Mutating a nanobody against a DUF4279 protein

The target is a DUF4279 domain-containing protein from Alteromonadales.

Target sequence: MIEEISVSVNFCGNKFSPHKAEEVTGLALSNKIEFGDIALSGKYKGKPVPYGSGTLKVPQEINMHERILWLTNALSDKVNTLRKLGADEPHIYIGYFYKEQCNLTLTKREIAAIAKLDLEFCFSCYDISDGE

Starting nanobody: EVQLVESGGGLVQPGGSLRLSCAASDYDVSTSVMGWYRQAPGKGREFVAAIDLYDFTKYADSVKGRFTISRDNSKNTVYLQMNSLRAEDTAVYYCAAQPAFGSSRYYWGQGTQVTVSS

The predicted pose of the binder on its target:
């Protein structure tokens, strides 16, 4: 049973600026990193980051069955602009939190809307079942 | 080798608060789904909370509104702030990690005891 659905897109690139992307597109991005920021973790910890990064996260107050269409609507005419701003190969991330069995259904409308964005997407399934 | 080390457990009165920490080594919490599970004596392990790599959160109904999961990537550490504690929250609390991409393997800590007693 699906208990929760997280939906996000991360935009990242050597020339990408998340603050500029917000300014140009009107999107609200989270987890923003600008080129040259001192990394707090990961491969570049303690060093200037050689890329910019920002995440569009579907707000958690959006009903979980509406989140995919919320995302596709928010990005509908903005993906090409974000690519021109330096976002390299963004992909849609969909996280499914489930108990027992992870049964996924995408509606015809959701499939069509995702396809229109011309983005790769990733499913990750997270088992939150109670154990024995 | 991957290690998750929980700390911050202890004895607390009902209505009190505790903050649990899960420090990771040889594992990057920023690219993972991190979670807390708990096991009371004689019971199965139950899900408590999770946070994904983009800070999306999920809570068990029994703790929603009282517990908050968070992440500090600069310390490679995940926290569970537990407020308004109740006797039924008494358990060993385990940190768990699952990579967001690639393997679906879970890594588990050794646990920290939380006891809520008057």

All structures and outcomes here are computed rather than measured, with each effect reflecting how a predicted interface is rated.

What happens when the nanobody takes F56Y and K58I in CDR2 and R105P in CDR3?

Result: Predicted affinity rises, and this mutant becomes the current lead. The added hydroxyl lets Tyr56 hydrogen-bond to the backbone of target Val7 and Val58. Ile58 trades a bond to target Glu3 for nonpolar contact with target Phe97, while Pro105 only grazes the target. Both CDR2 changes plausibly contribute.

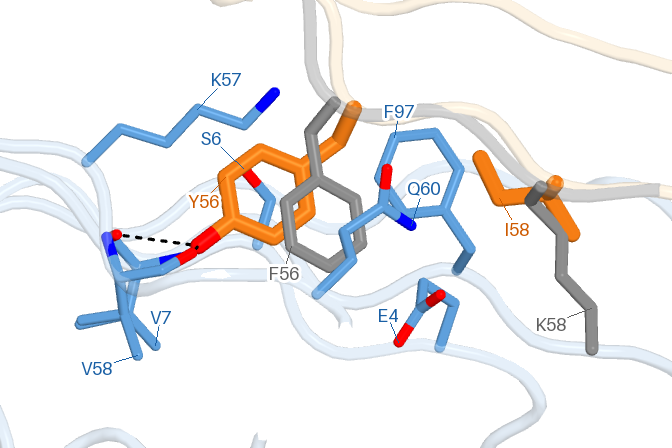
F56Y and K58I, with old side chains gray and new ones orange, near target residues in blue, including Val7, Val58 and Phe97. Here and below, any dashes link polar atoms that lie close in one sampled model; the discussion ignores those that don't recur across predictions.

How does the lead respond to V33W in CDR1, with Y56M and P99Y?

Result: It ranks far worse, and the nanobody can no longer be placed reliably. Val33 lay against target Phe97 and Tyr126, where tryptophan may not fit, and methionine lacks the Tyr56 hydroxyl, but these explanations are guesses.

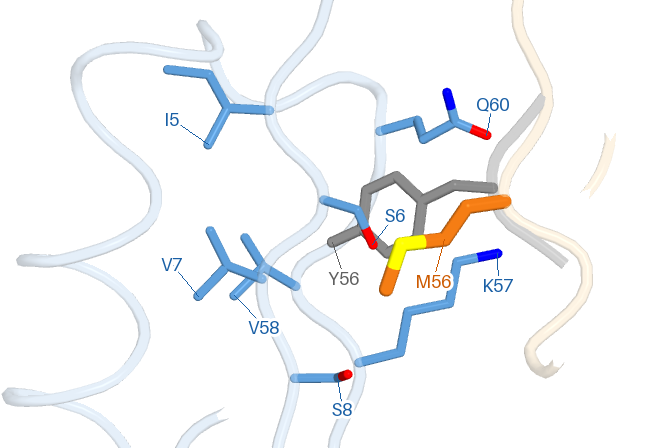
Y56M, laid onto the earlier pose, near target Ser6, Val7 and Val58.

What about V33M, D52L, Y56N and T57E?

Result: Predicted binding is much weaker. Leu52 cannot make the hydrogen bond that Asp52 made to target Ser6. Asn56 bonds to that serine instead, but loses tyrosine's links to the target backbone, and Met33 loses contact with target Phe97.

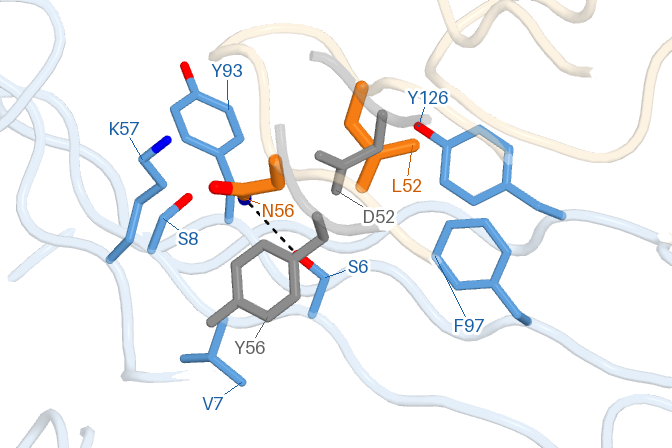
Y56N and D52L near target Ser6, Lys57, Phe97 and Tyr126.

Do D55N, Y56W, I58V and S103N help or hurt?

Result: They are expected to hurt. Val58 keeps isoleucine's contacts, and Asn55 switches from target Lys57 to Asn31. The likelier costs are Trp56, which bonds to target Glu4 instead of the Val7 and Val58 backbone, and Asn103, which loses the backbone pairing with target Asp127.

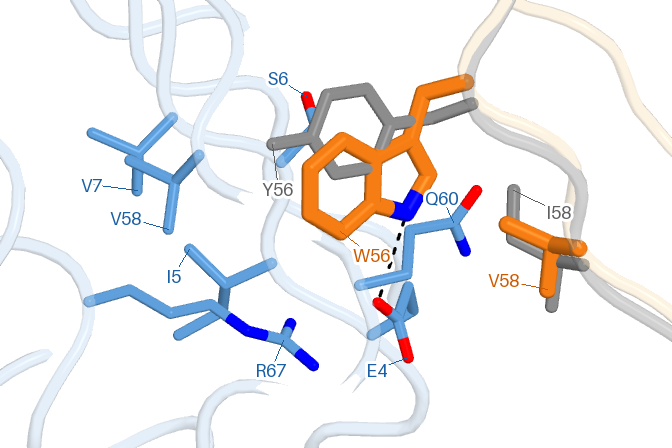
Y56W and I58V near target Glu4, Val7, Val58 and Arg67.

Where do Y54Q, F101D, S103G and S104R take the design?

Result: This mutant ranks better and becomes the current lead. Gly103 pairs its backbone with target Cys125 as well as Asp127, perhaps because glycine lets the loop lie closer, and Arg104 forms a salt bridge with that aspartate. Gln54 exchanges ring contacts with target Ser8, Thr55 and Tyr93 for a hydrogen bond to target Asn31. Asp101 makes only light contact.

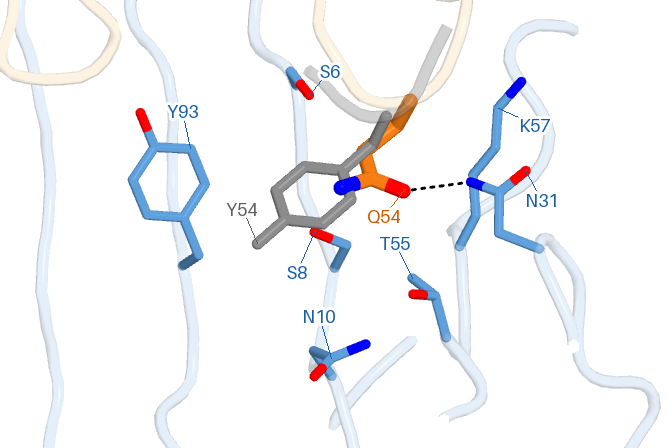
Y54Q near target Ser8, Asn31, Thr55, Lys57 and Tyr93.

What follows from Y56F, Q98L, P99E and G102Y?

Result: Predicted affinity falls. Without the hydroxyl, Phe56 loses the bonds to target Val7 and Val58. Leu98 likewise lacks the amide through which Gln98 bonded to the backbone of target Asp127. Glu99 and Tyr102 hardly engage the target in return.

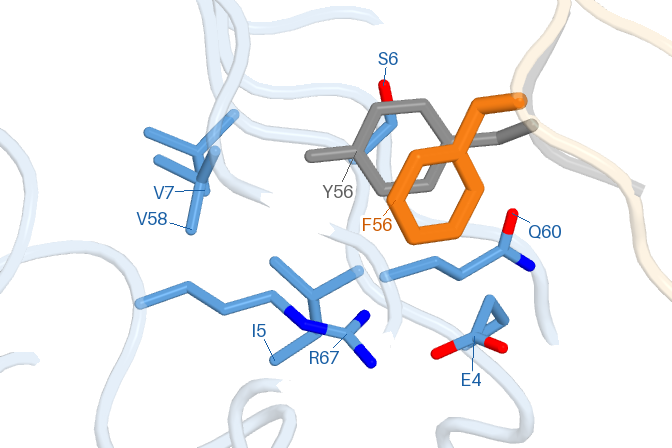
Y56F near target Val7, Val58, Gln60 and Arg67.

How do I58R, P99V, G103M and R104S fare?

Result: The mutant ranks far worse, with no trustworthy model of the complex. It removes the nonpolar Ile58 beside target Phe97, the flexible Gly103 and the Arg104 salt bridge, any of which might matter.

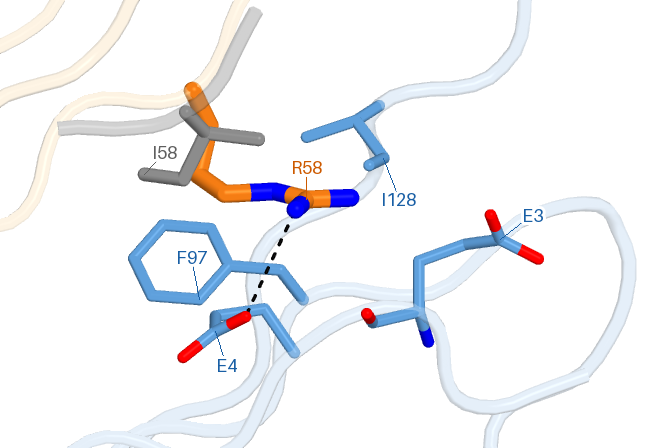
I58R near target Glu3, Glu4, Phe97 and Ile128.

What is the effect of Y56Q, Q98N, P99Y and G102M?

Result: Predicted affinity is much lower. Gln56 bonds to target Glu4 and Lys57 in place of tyrosine's backbone partners. Asn98, one carbon shorter than glutamine, makes no lasting contact, and the nanobody's Ala100 loses its bond to target Ser124. Tyr99 settles against target Tyr126, apparently without making up the difference.

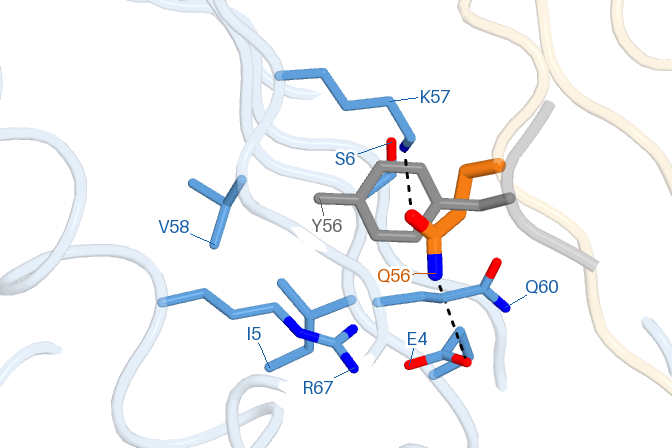
Y56Q near target Glu4, Ser6, Lys57 and Gln60.

And if the lead takes Q54F, Q98M and P99R?

Result: It ranks about the same, so the current lead stays. Phe54 gives up the bond to target Asn31 but restores ring contacts with target Ser8, Thr55 and Tyr93. Met98 loses its bond to target Asp127, while the nanobody's framework Tyr37 gains one. These trades may cancel.

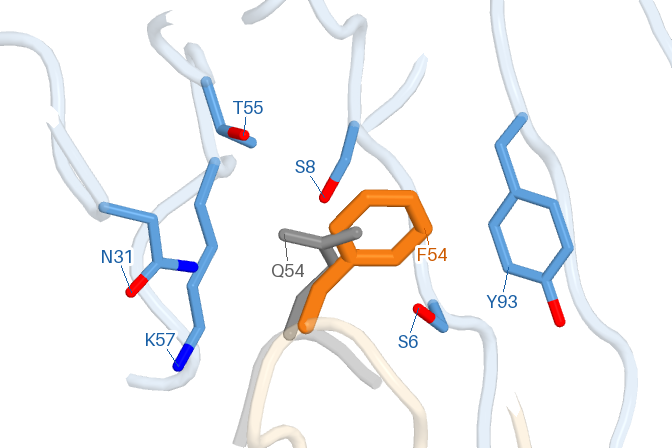
Q54F near target Ser8, Asn31, Thr55 and Tyr93.

What do D28H, Y56W, P99W and G103N do?

Result: Predicted binding is weaker. Trp99 gains contact along target Tyr126 to Ile128, yet Trp56 again misses tyrosine's backbone bonds, and Asn103 loses the pairing with target Cys125 and Asp127. Extra aromatic surface seems a poor substitute for those bonds.

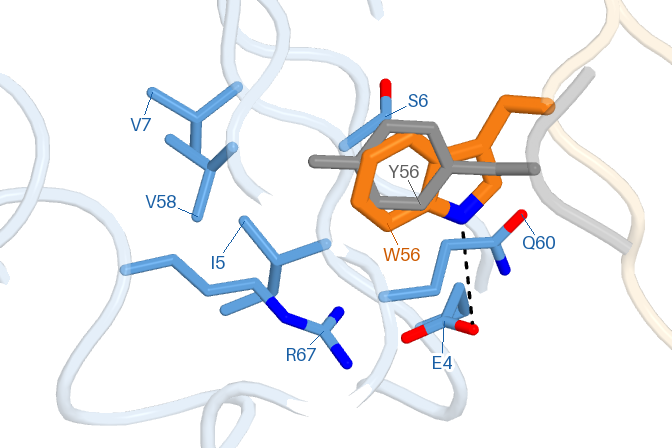
Y56W near target Glu4, Ile5, Val7 and Val58.

How does a mutant with V33Y, Q54L and G102V compare?

Result: Predicted affinity falls sharply. Leu54 loses the hydrogen bonds to target Asn31 and Lys57. In CDR3, Val102 makes no lasting contact, Gln98 shifts its bond from target Asp127 to Cys125, and Ala100 lets go of target Ser124. Tyr33 touches more of the target than valine did, but its bulk may disturb its neighbours.

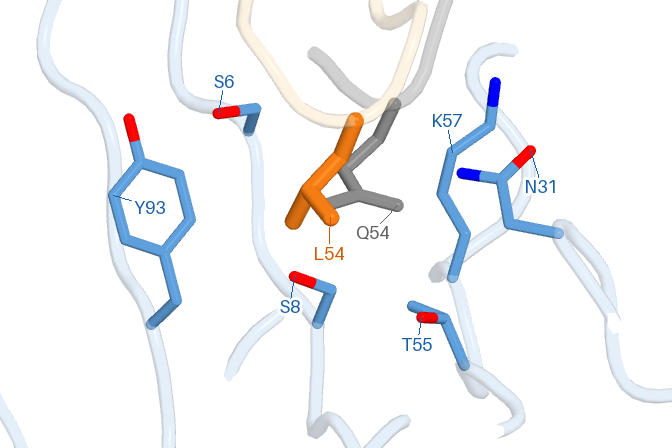
Q54L near target Ser8, Asn31, Lys57 and Tyr93.

What comes of S30D, G103I and P105E?

Result: This set is expected to hurt badly. Asp30 bonds to target Ser41, but Ile103 and Glu105 make no stable contact, and the nanobody's Ala100 loses its bonds to target Ser124 and Tyr126. A branched side chain at 103 may keep CDR3 from lying along this target strand.

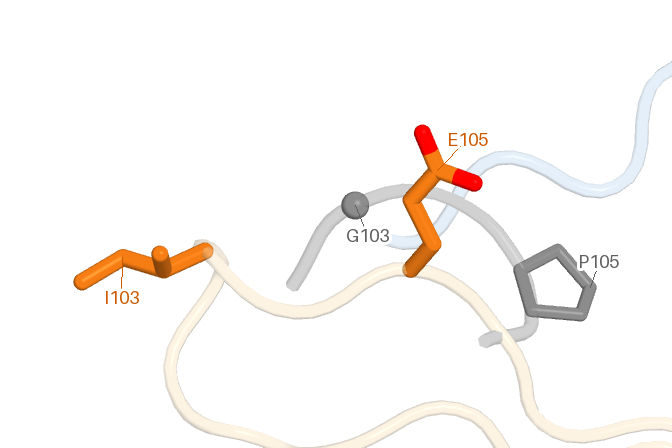
G103I and P105E, with the old binder laid onto the new pose and no target residue near enough to draw.

Which way do T31D, L53Q, A100S and Y106E move the prediction?

Result: Predicted affinity is higher, making this the current lead. Gln53 hydrogen-bonds to target Tyr126, which leucine only brushed, although Gln54 loses its bond to target Asn31. Ser100 keeps alanine's backbone bonds, and Asp31 and Glu106 have no lasting contacts. Gln53 offers the most visible explanation, but no mutant isolates it.

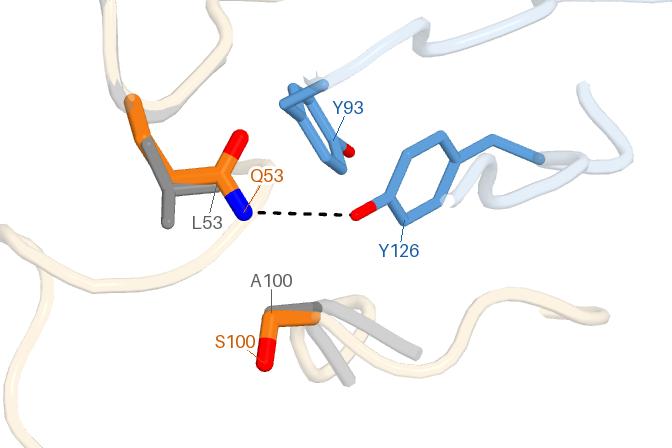
A100S and L53Q near target Tyr93 and Tyr126.

What if that lead takes Q53M, Q54F, Y56F and E106Y?

Result: It ranks worse. Met53 and Phe54 both rest against target Tyr93, but the bond from Gln53 to target Tyr126 disappears, as do those from Tyr56 to the target backbone. Tyr106 stays out of contact. The added nonpolar packing seems not to repay the lost hydrogen bonds.

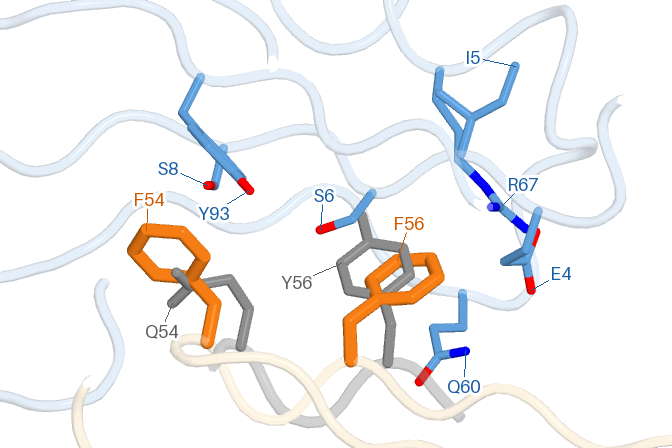
Y56F and Q54F near target Ser6, Ser8, Gln60 and Tyr93.

How about D28A, S100P, D101E and R104I?

Result: Predicted affinity is essentially unchanged, and the lead is kept. Pro100 preserves the backbone bonds to target Ser124 and Tyr126, while positions 28 and 101 had little contact to lose. Ile104 still leans on target Asp127 without a salt bridge, suggesting that the charge is dispensable.

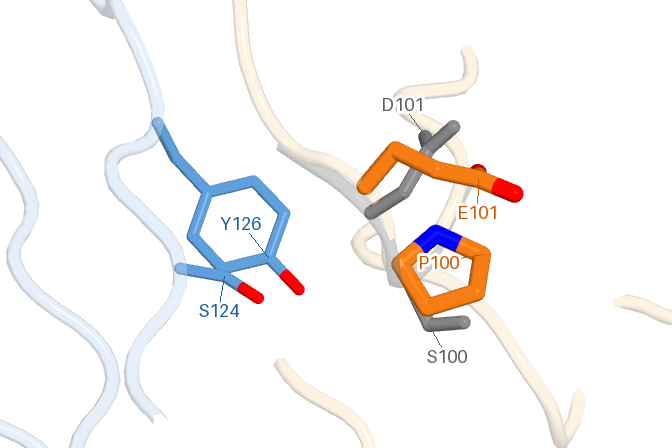
S100P and D101E near target Ser124 and Tyr126.

What happens with Q54Y, Q98R, D101F and R104S?

Result: Predicted binding is weaker. Tyr54 regains its ring contacts, Arg98 keeps glutamine's partners, and Phe101 makes a backbone bond to target Ser124. However, Ser104 scarcely reaches target Asp127, and the nanobody's Gln53 loses its bond to target Tyr126, which may account for the drop.

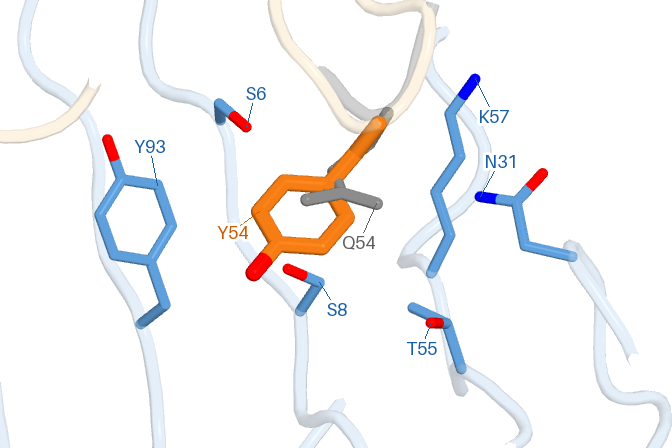
Q54Y near target Ser8, Thr55, Lys57 and Tyr93.

The best design overall carries T31D in CDR1; L53Q, Y54Q, F56Y and K58I in CDR2; and A100S, F101D, S103G, S104R, R105P and Y106E in CDR3. It ranks far better than the start, and its interface is confidently predicted.

Final nanobody: EVQLVESGGGLVQPGGSLRLSCAASDYDVSDSVMGWYRQAPGKGREFVAAIDQQDYTIYADSVKGRFTISRDNSKNTVYLQMNSLRAEDTAVYYCAAQPSDGGRPEYWGQGTQVTVSS

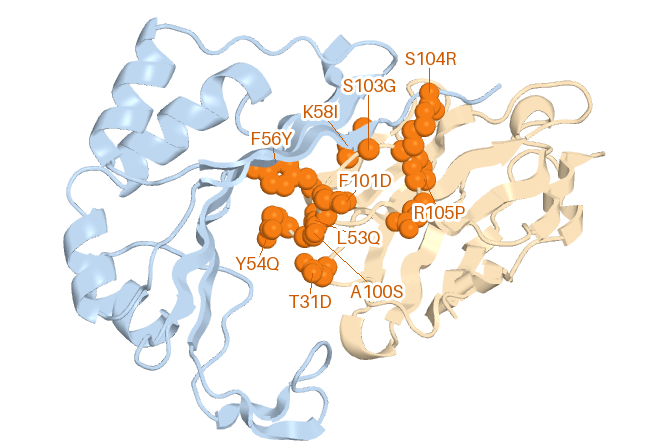
The final complex, with the target pale blue, the nanobody pale orange and side chains that differ from the start as orange spheres.

Against this target, the predictions favor hydrogen bonds to exposed backbone. In CDR2 they favor Tyr56, whose ring sits among target Ser6, Lys57, Gln60 and Arg67 while its hydroxyl reaches target Val7 and Val58. Nearby, polar Asp52 and Gln53 bond to target Ser6 and Tyr126, respectively, and nonpolar Val33 and Ile58 cover target Phe97.

In CDR3 they favor a loop that follows the target strand from Ser124 to Asp127, using the Gln98 side chain, the backbone at 100, glycine at 103, and a residue at 104 large enough to reach target Asp127. Framework Arg45, Glu46 and Phe47 contact the target's C-terminal stretch but were never varied. Nanobody positions 54, 100 and 101 appear more tolerant.

The predictions disfavor replacing the nanobody's Tyr56 or enlarging its Val33, Gly102 or Gly103. Every mutant that does so ranks worse, although each also carries other mutations, so this advice rests on recurring patterns.